# Mutating a helical minibinder against tRNA-specific adenosine deaminase

The target was a tRNA-specific adenosine deaminase from Actinomycetota, or possibly one domain of it, and the binder was a miniprotein of 68 residues in three helices.

Target sequence: MLDVAVAEARAGLAEGGIPIGAALFSVDGTLLGRGHNRRVQDDDPSMHAETAAFRNAGRQRDYRKTIMVTTLSPCWYCSGLVRQFTIGAVLIGEARTFHGGHDWLAEHGVEVTVLDDERCVGLMTDFIAARPELWNEDIGEPS

Starting binder sequence: SRLERVGEEAERLAAESPFVEARLAVKVWLRVVREDEERGELGEEEAEEIREALRRIMRRQEEAEAAQ

Here is the predicted structure of the unmutated complex.
């Protein structure tokens, strides 16, 4: 599951974007959709990795048996997406470079696992060092 | 049946996936079973049978993980 999200993060980076990837799986292991942050690629700051994967999964009638896998802790509105549609769980690559809404999700019954995956940490650490202004824009902290 | 389907999905995932993914899937199923029981869509006896099967799978995963 996480390997797919990491591949999306790397694809996004190769395109010049922010290296955050995500995927939506059913609990049986079926990949429903995958995507990466598209702030740069689509000139769309609302298109985070989680929203891209969710959109690419197509319309589902029931999200309770799904797992959102993401390389980075979901931000506030992506956490809202998980909660709104009752996505069953979030599998998070790392929360070291950004701590979003996963504590709030856990408080509201979403199963949350943070793997602290070195690939995910390395991708973000290197990106923030190279393009801090772009990252600051995506988290609402422009300077 | 729901029990057979849940058991088959969980066992396949446990056999083919890292412990974290299998554990996560089991936890999601436990929540779904609880919600279905609360909504009257799953009988109390059937829900308990499914919970028992899921807890057994989780224990097996925890024991395998600890043995590493």
């Amino acid at each position: 599951m996480l390997d797919v999200a990491v591949a999306e993060a790397r694809a996004g980076l190769a395109e010049g974007g922010i290296p955050i990837g995500a995927a939506l799986f059913s609990v049986d292991g079926t990949l429903l959709g995958r995507g990466h942050n598209r702030r740069v690629q689509d000139d769309d700051p609302s298109m985070h990795a989680e929203t891209a994967a969710f959109r690419n999964a197509g319309r589902q009638r029931d999200y309770r048996k799904t797992i959102m896998v993401t390389t980075l802790s979901p931000c506030w509105y992506c956490s809202g997406l998980v909660r709104q549609f009752t996505i069953g769980a979030v599998l998070i690559g790392e929360a070291r470079t950004f701590h979003g809404g996963h504590d709030w999700l856990a408080e509201h019954g979403v199963e949350v696992t943070v793997l602290d995956d070195e690939r995910c940490v390395g991708l973000m650490t290197d990106f923030i060092a190279a393009r801090p202004e772009l990252w600051n824009e995506d988290i609402g902290e422009p300077s | 049946s729901r029990l057979e389907r849940v058991g088959e999905e969980a066992e396949r995932l446990a056999a083919e996936s890292p412990f974290v993914e299998a554990r996560l899937a089991v936890k999601v199923w436990l929540r779904v079973v609880r919600e279905d029981e609360e909504r009257g869509e799953l009988g109390e006896e059937e829900a308990e049978e499914i919970r028992e099967a899921l807890r057994r799978i989780m224990r097996r995963q925890e024991e395998a993980e600890a043995a590493q």

The site lay mostly on the target's strands and loops. It offered nonpolar side chains, including Met1, Val27, Ala89, Leu91 and Leu115, alongside the charged Asp28, Arg64, Lys65 and Glu111.

All structures and outcomes described here came from computation, and none was measured in an experiment. Each trial introduced mutations into the best binder so far, called the running best, and was judged against it.

## Trial 1: L24D

L24D replaced a leucine in the binder's second helix with aspartate. The starting design had no reliable placement on the target, so no partners could be assigned to Leu24. The mutation was disfavored by the calculation and was dropped. The mutant's placement was also uncertain, leaving no contacts to explain the result.

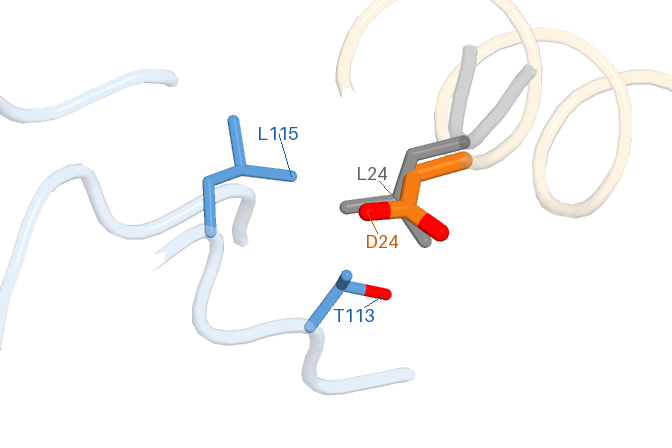
L24D near target Thr113 and Leu115, with the old binder laid onto the new pose, the old side chain in gray, the new one in orange and target residues in blue. In every panel, a dashed line is a polar contact in that particular model; a bond that most other predictions lack is treated as absent in the text.

## Trial 2: D36E

D36E lengthened an acidic side chain of the second helix by one methylene group. Asp36 had no dependable contacts at this stage. The variant was predicted to bind more weakly, and the starting design remained the running best. Without a trustworthy binding mode for either, the cause could not be traced.

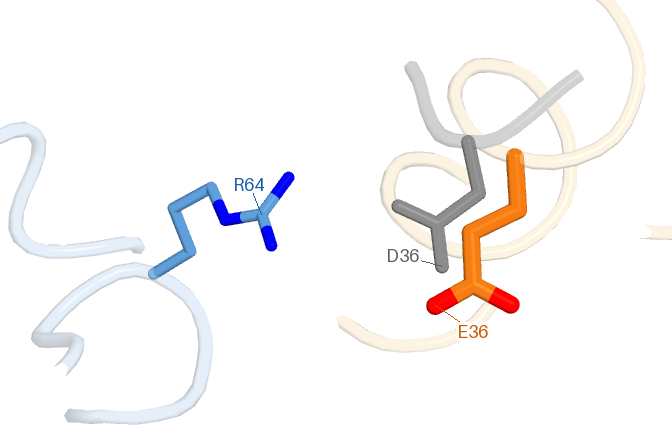
D36E beside target Arg64.

## Trial 3: R12D

R12D reversed a charge in the first helix, where the partners of Arg12 were likewise unknown. The mutation was predicted to be neutral and was not retained. The model still could not settle where the binder sat.

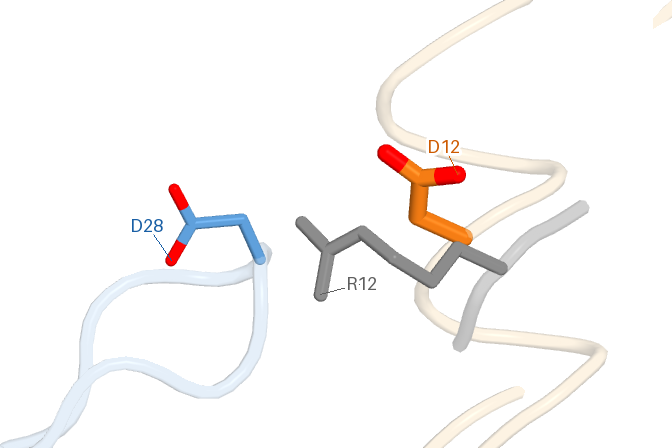
R12D beside target Asp28.

## Trial 4: E9Q and R31K

E9Q removed a negative charge from the first helix, and R31K exchanged one basic residue for another in the second. Neither original residue had an established partner. By the model, the double mutant was more likely to bind, and it became the running best.

The binder now took up a defined position. Its Gln9 lay against target Asp28, and its Lys31 donated hydrogen bonds to the backbone of target Gly88 and Gly109. A neutral amide probably suited the neighborhood of an aspartate better than a carboxylate did, while lysine's ammonium group is a good partner for carbonyl oxygens. Either mutation, or both, could have supplied the gain.

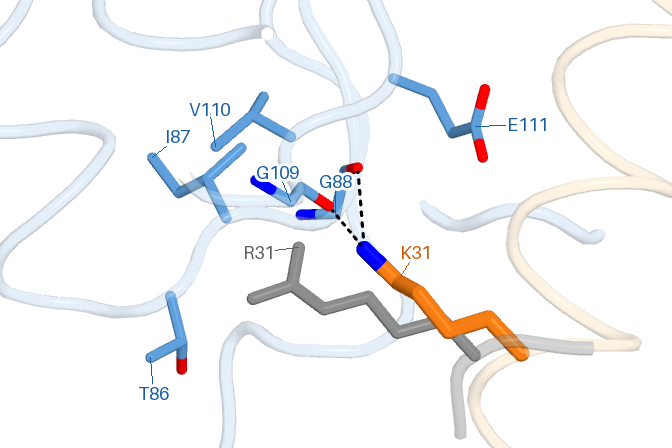
R31K among target residues including Gly88, Gly109 and Glu111.

## Trial 5: G7E

G7E placed glutamate in the first helix, where Gly7 had made no lasting contact with the target. The calculation favored the mutation, and it was carried forward. Glu7 also stayed clear of the target. Because glycine is a poor helix former, its replacement may have steadied the helix that presented Gln9.

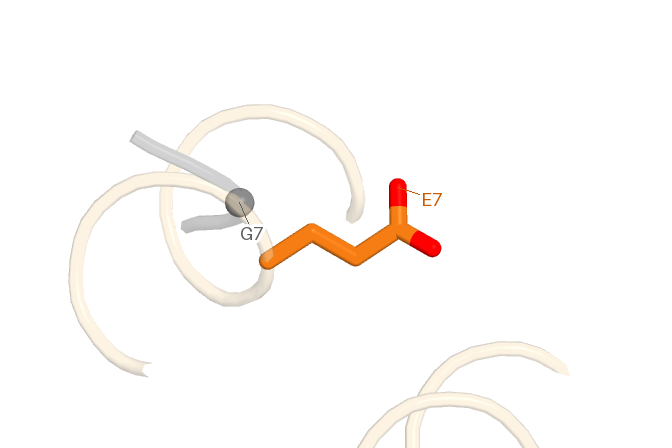
G7E, with no target residue near enough to be drawn.

## Trial 6: Q9F, L24W and D36S

Q9F, L24W and D36S altered three interface positions. Binder Gln9 had rested on target Asp28, Leu24 had nestled against target Ala89 and Leu91, and Asp36 had formed a salt bridge with target Arg64. The combination was predicted to be strongly deleterious and was discarded.

The binder no longer had a reliable placement. Tryptophan may have been too large for the leucine's space, serine could not supply a salt bridge, and phenylalanine offered no good polar partner to an aspartate. Their separate costs remained unknown.

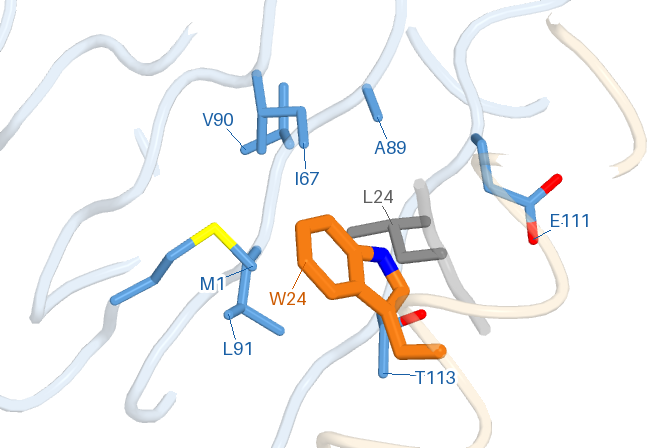
L24W with target residues including Ile67, Ala89, Leu91 and Thr113.

## Trial 7: V20P, E48R and E63A

V20P changed a residue near the start of the second helix that had touched target Leu115. E48R and E63A replaced third-helix glutamates with no regular target partners. This variant was predicted to bind more tightly, and all three mutations entered the running best.

Pro20 kept the contact with target Leu115, and binder Leu24 now also reached target Thr113. Proline is often tolerated in a helix's first turn, where its rigid ring may have helped position the following residues. The other mutations made the binder less negative and could also have contributed.

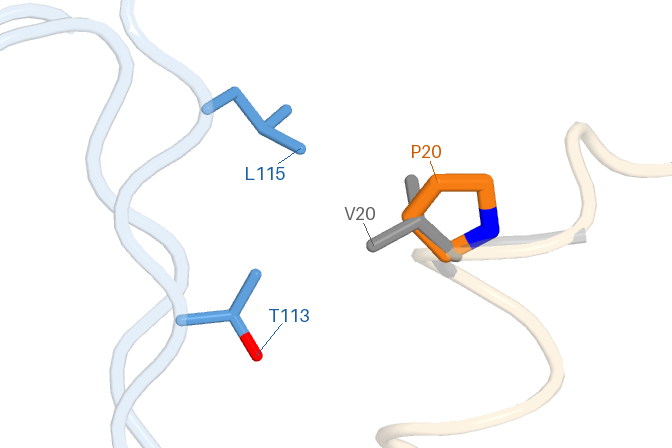
V20P beside target Thr113 and Leu115.

## Trial 8: W29Y and I50T

W29Y shrank an aromatic residue of the second helix that had covered target Val27 and Asp28. I50T replaced a third-helix isoleucine outside the interface. The pair was disfavored by the calculation and set aside.

Tyr29 reached target Val27 but not Asp28, and binder Arg2 moved away from target Lys65. Separating those like charges did not rescue the design. The cost may have come from reduced aromatic coverage, from poorer packing within the binder around Thr50, or from both.

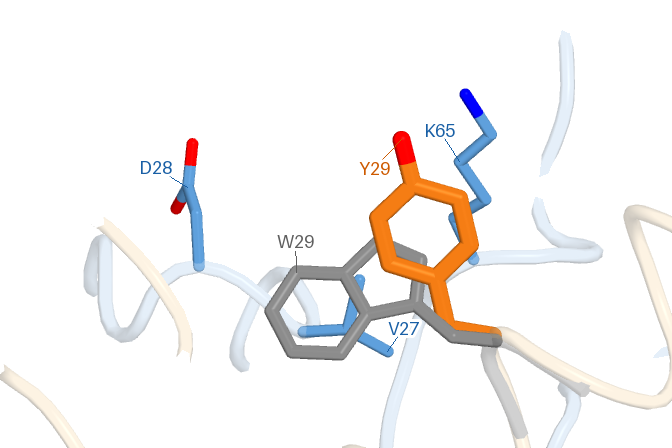
W29Y with target Val27, Asp28 and Lys65.

## Trial 9: V33T and Q61E

V33T exchanged a methyl group for a hydroxyl in the second helix, and Q61E added a negative charge to the third. Neither old residue had engaged the target consistently. Together they were predicted to be beneficial, giving a new running best. Thr33 and Glu61 formed no lasting target contacts either, so the interface offered no explanation.

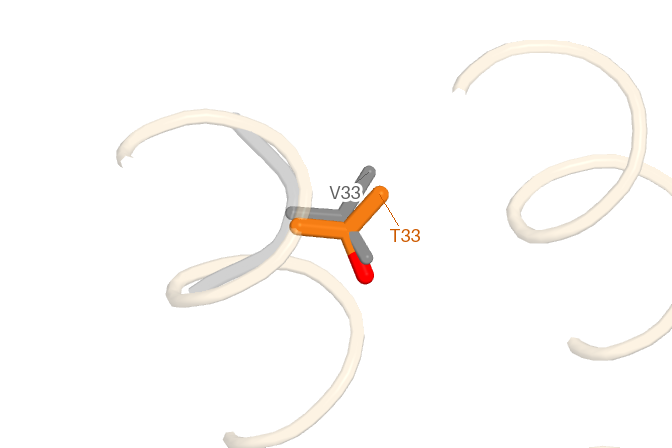
V33T, with no target residue within drawing distance.

## Trial 10: K27M and E41P

K27M removed the charge of a second-helix lysine that had lain against target Glu111. E41P put proline at a loop position with no regular target partner. By the model, the variant was far less likely to bind, and it was rejected.

Its binding mode became uncertain. Methionine may have forfeited an attraction to the target's glutamate, or proline may have distorted the loop after the second helix.

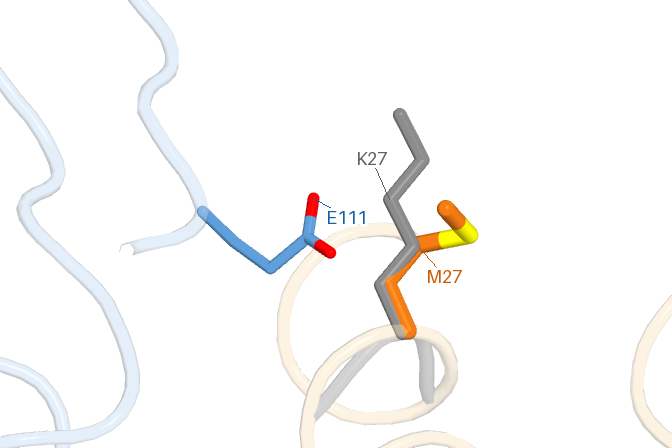
K27M beside target Glu111.

## Trial 11: W29Y and E44D

W29Y was combined with E44D in the third helix. Binder Trp29 had spanned target Val27 and Asp28, whereas Glu44 had stood outside the interface. The calculation strongly disfavored the pair, and neither was kept.

Tyr29 again missed target Asp28, and Asp44 found no partner, although binder Leu24 gained a contact with target Ile67. Aspartate forms helices less readily than glutamate, which might have added to any cost of the smaller ring.

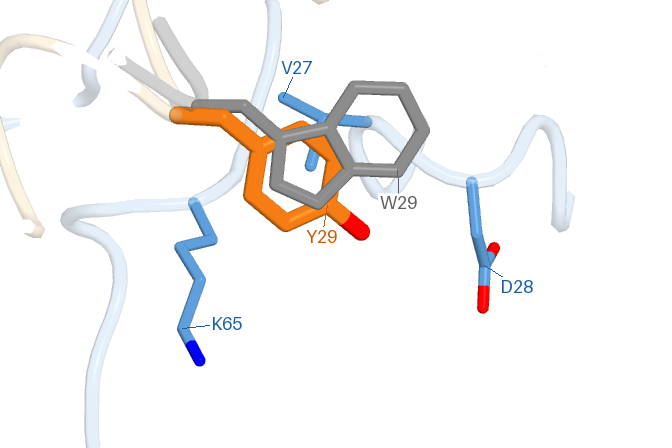
W29Y near target Val27, Asp28 and Lys65.

## Trial 12: I50T

I50T was made alone, at a third-helix position that had no persistent contact with the target. The mutant was predicted to bind much more weakly, so Ile50 stayed.

Thr50 only grazed target Lys65, while binder Lys31 lost its hydrogen bond to the backbone of target Gly88. Isoleucine plausibly supported the helical bundle, with a smaller, polar replacement disturbing the binding face indirectly. This mutation could therefore have accounted for the loss in trial 8, although the background differed.

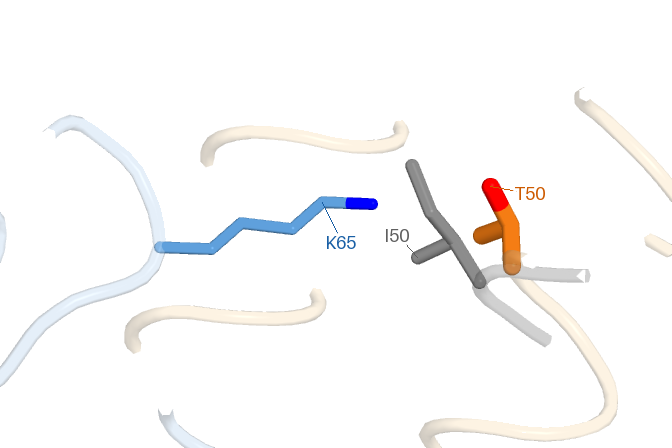
I50T near target Lys65, with the old binder laid onto the new pose.

## Trial 13: A22F and W29Y

A22F and W29Y both fell in the second helix. Ala22 had lacked a regular target partner, while Trp29 had rested on target Val27 and Asp28. The combination was predicted to be neutral, and the running best was unchanged.

Phe22 did not engage the target, and Tyr29 retained only target Val27. Binder Leu13 settled against target Asp28, while binder Ala25 lost touch with target Val27. The leucine may have covered what tyrosine left exposed, suggesting that local repacking could offset the smaller ring.

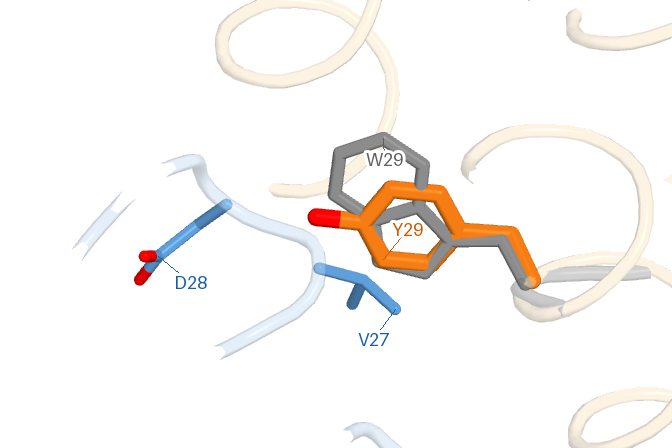
W29Y beside target Val27 and Asp28.

## Trial 14: R2V, E16Q and W29Y

R2V and E16Q removed charges from the first helix and accompanied W29Y. Binder Arg2 had approached the similarly charged target Lys65, Glu16 had been outside the interface, and Trp29 had covered target Val27 and Asp28. The model rated this variant less likely to bind, and it was dropped.

Neither Val2 nor Gln16 held a target contact. Tyr29 lost target Asp28, and binder Val28 parted from target Glu111. Any relief of charge repulsion was apparently outweighed, perhaps by the lost packing.

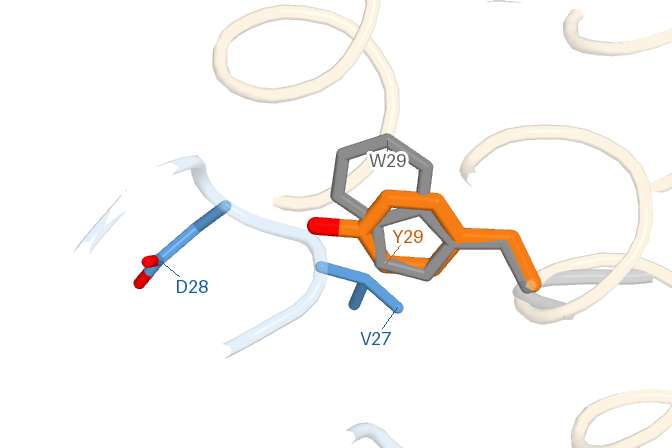
W29Y with target Val27 and Asp28.

## Trial 15: E21D and K27M

E21D and K27M changed two charged residues of the second helix. Glu21 had hydrogen-bonded to the backbone of target Met1 and Leu2 and lain against target Met1 and Leu91, while Lys27 had touched target Glu111. Much weaker binding was predicted, and both mutations were discarded.

Asp21 kept its hydrogen bonding and packing only with target Met1. Met27 had no lasting target contact, and binder Leu24 lost target Thr113. Shorter reach at position 21 and lost charge at position 27 were both plausible causes.

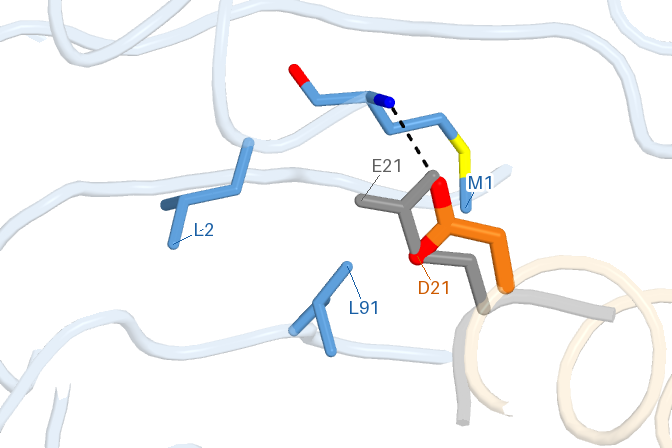
E21D with target Met1, Leu2 and Leu91.

## Trial 16: W29Y and I57L

W29Y, at the position facing target Val27 and Asp28, was paired with I57L, a change of branching at a third-helix position outside the interface. The pair was predicted to be deleterious and was not adopted.

Tyr29 touched only target Val27, and Leu57 remained uninvolved. Binder Leu13 gained target Met1, but binder Val28 lost target Glu111. The added contact apparently did not compensate, though neither mutation could be singled out.

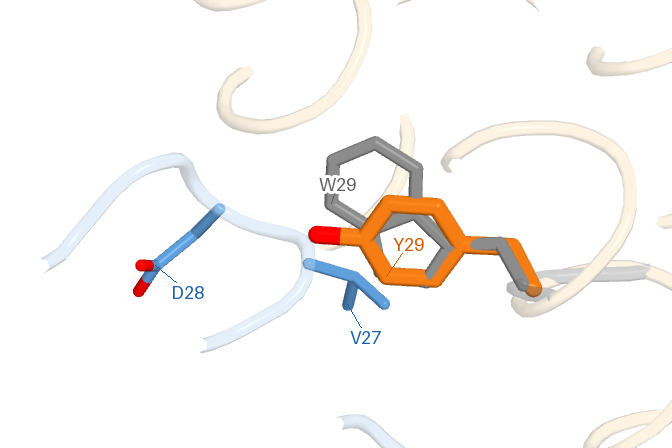
W29Y next to target Val27 and Asp28.

## Trial 17: W29Y, M58L and A64R

W29Y came with M58L and A64R in the third helix. Of the old residues, only Trp29 had consistently met the target, at its Val27 and Asp28. The calculation disfavored the variant, leaving the running best in place.

Leu58 and Arg64 of the binder added no target contacts. Tyr29 lacked target Asp28, and binder Val28 again separated from target Glu111. The recurring pattern suggested that tyrosine filled this position less well, although W29Y was never tested alone.

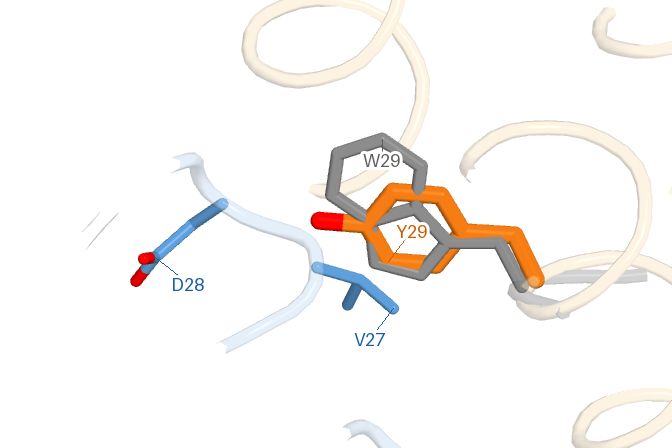
W29Y alongside target Val27 and Asp28.

## Trial 18: L13H

L13H put histidine in the first helix, where Leu13 had only brushed target Met1, Val27, Asp28 and Gly29. The mutation was predicted to be strongly deleterious, and leucine was retained.

His13 pressed against target Met1, Asp28 and Gly29 and hydrogen-bonded to the backbone of target Val27. In the second helix, however, Ala25 lost target Val27, Val28 lost target Glu111, and Trp29 exchanged target Asp28 for Lys65. The imidazole seemed to gain its contacts by displacing the main binding helix.

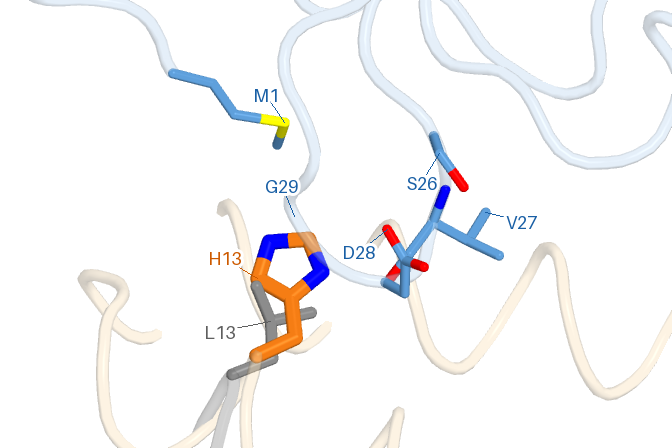
L13H among target Met1, Ser26, Val27, Asp28 and Gly29.

## Trial 19: E21D

E21D alone shortened the binder glutamate that had hydrogen-bonded to the backbone of target Met1 and Leu2 and rested against target Met1 and Leu91. By the model, the mutant was far less likely to bind, and it was not kept.

Asp21 held only target Met1. Binder Pro20 lost target Leu115, and binder Leu24 gave up target Glu111 and Thr113 while gaining Ile67. With the charge unchanged, glutamate's extra methylene was probably what allowed it to reach the target backbone while its neighbors stayed seated.

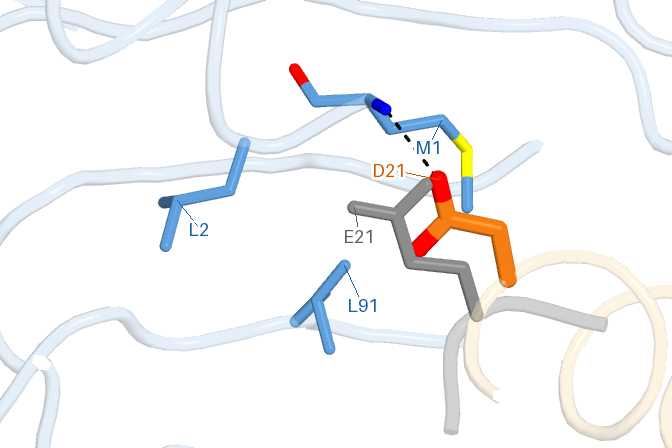
E21D beside target Met1, Leu2 and Leu91.

## The final design

The overall best was the design from trial 9, carrying G7E, E9Q, V20P, R31K, V33T, E48R, Q61E and E63A. It was predicted to bind far more tightly than the starting design, through a confidently modelled interface.

Final binder sequence: SRLERVEEQAERLAAESPFPEARLAVKVWLKVTREDEERGELGEEEAREIREALRRIMRREEAAEAAQ

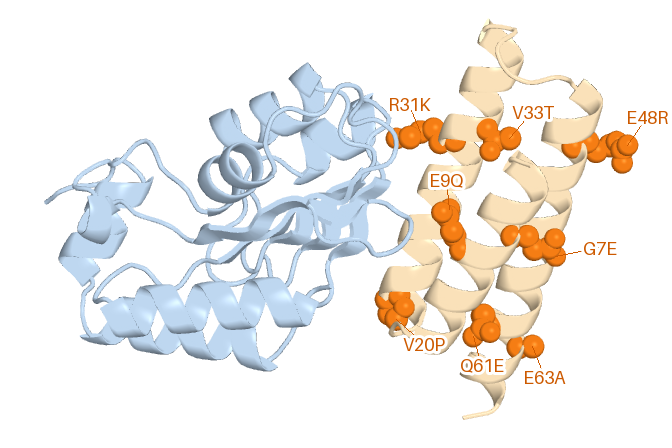
The whole final complex, with the target in pale blue, the binder in pale orange and side chains that differ from the start as orange spheres.

## What this target wants from a binder

The predictions favored an interface carried by the binder's second helix, with a nonpolar center. Leu24 lay on target Ala89, Leu91, Glu111 and Thr113, while Ala25, Val28 and Trp29 gathered around target Val27. Tryptophan also reached target Asp28, which tyrosine never did, and variants with tyrosine were at best neutral.

Polar groups secured this center. The clearest preference was for glutamate over aspartate at position 21, facing the backbone of target Met1 and Leu2. Lys31 served the backbone of target Gly88 and Gly109, and Lys27 lay beside target Glu111. Farther along, Val32 rested on target Arg64 and Lys65, and Glu35 and Asp36 formed salt bridges with that arginine. At the margins, Pro20 met target Leu115 and a neutral Gln9 met target Asp28, although neither was tested alone. Binder Arg2 and Arg39 remained near like charges, and no trial showed a benefit from removing them.

The calculations argued against shortening Glu21, placing histidine at position 13 or replacing Ile50 with threonine. They also disfavored combinations that enlarged Leu24 or removed the charge of Lys27 or Asp36. Away from the interface, they favored glutamate over glycine at position 7, consistent with a preference for well-formed helices that hold the binding face in place.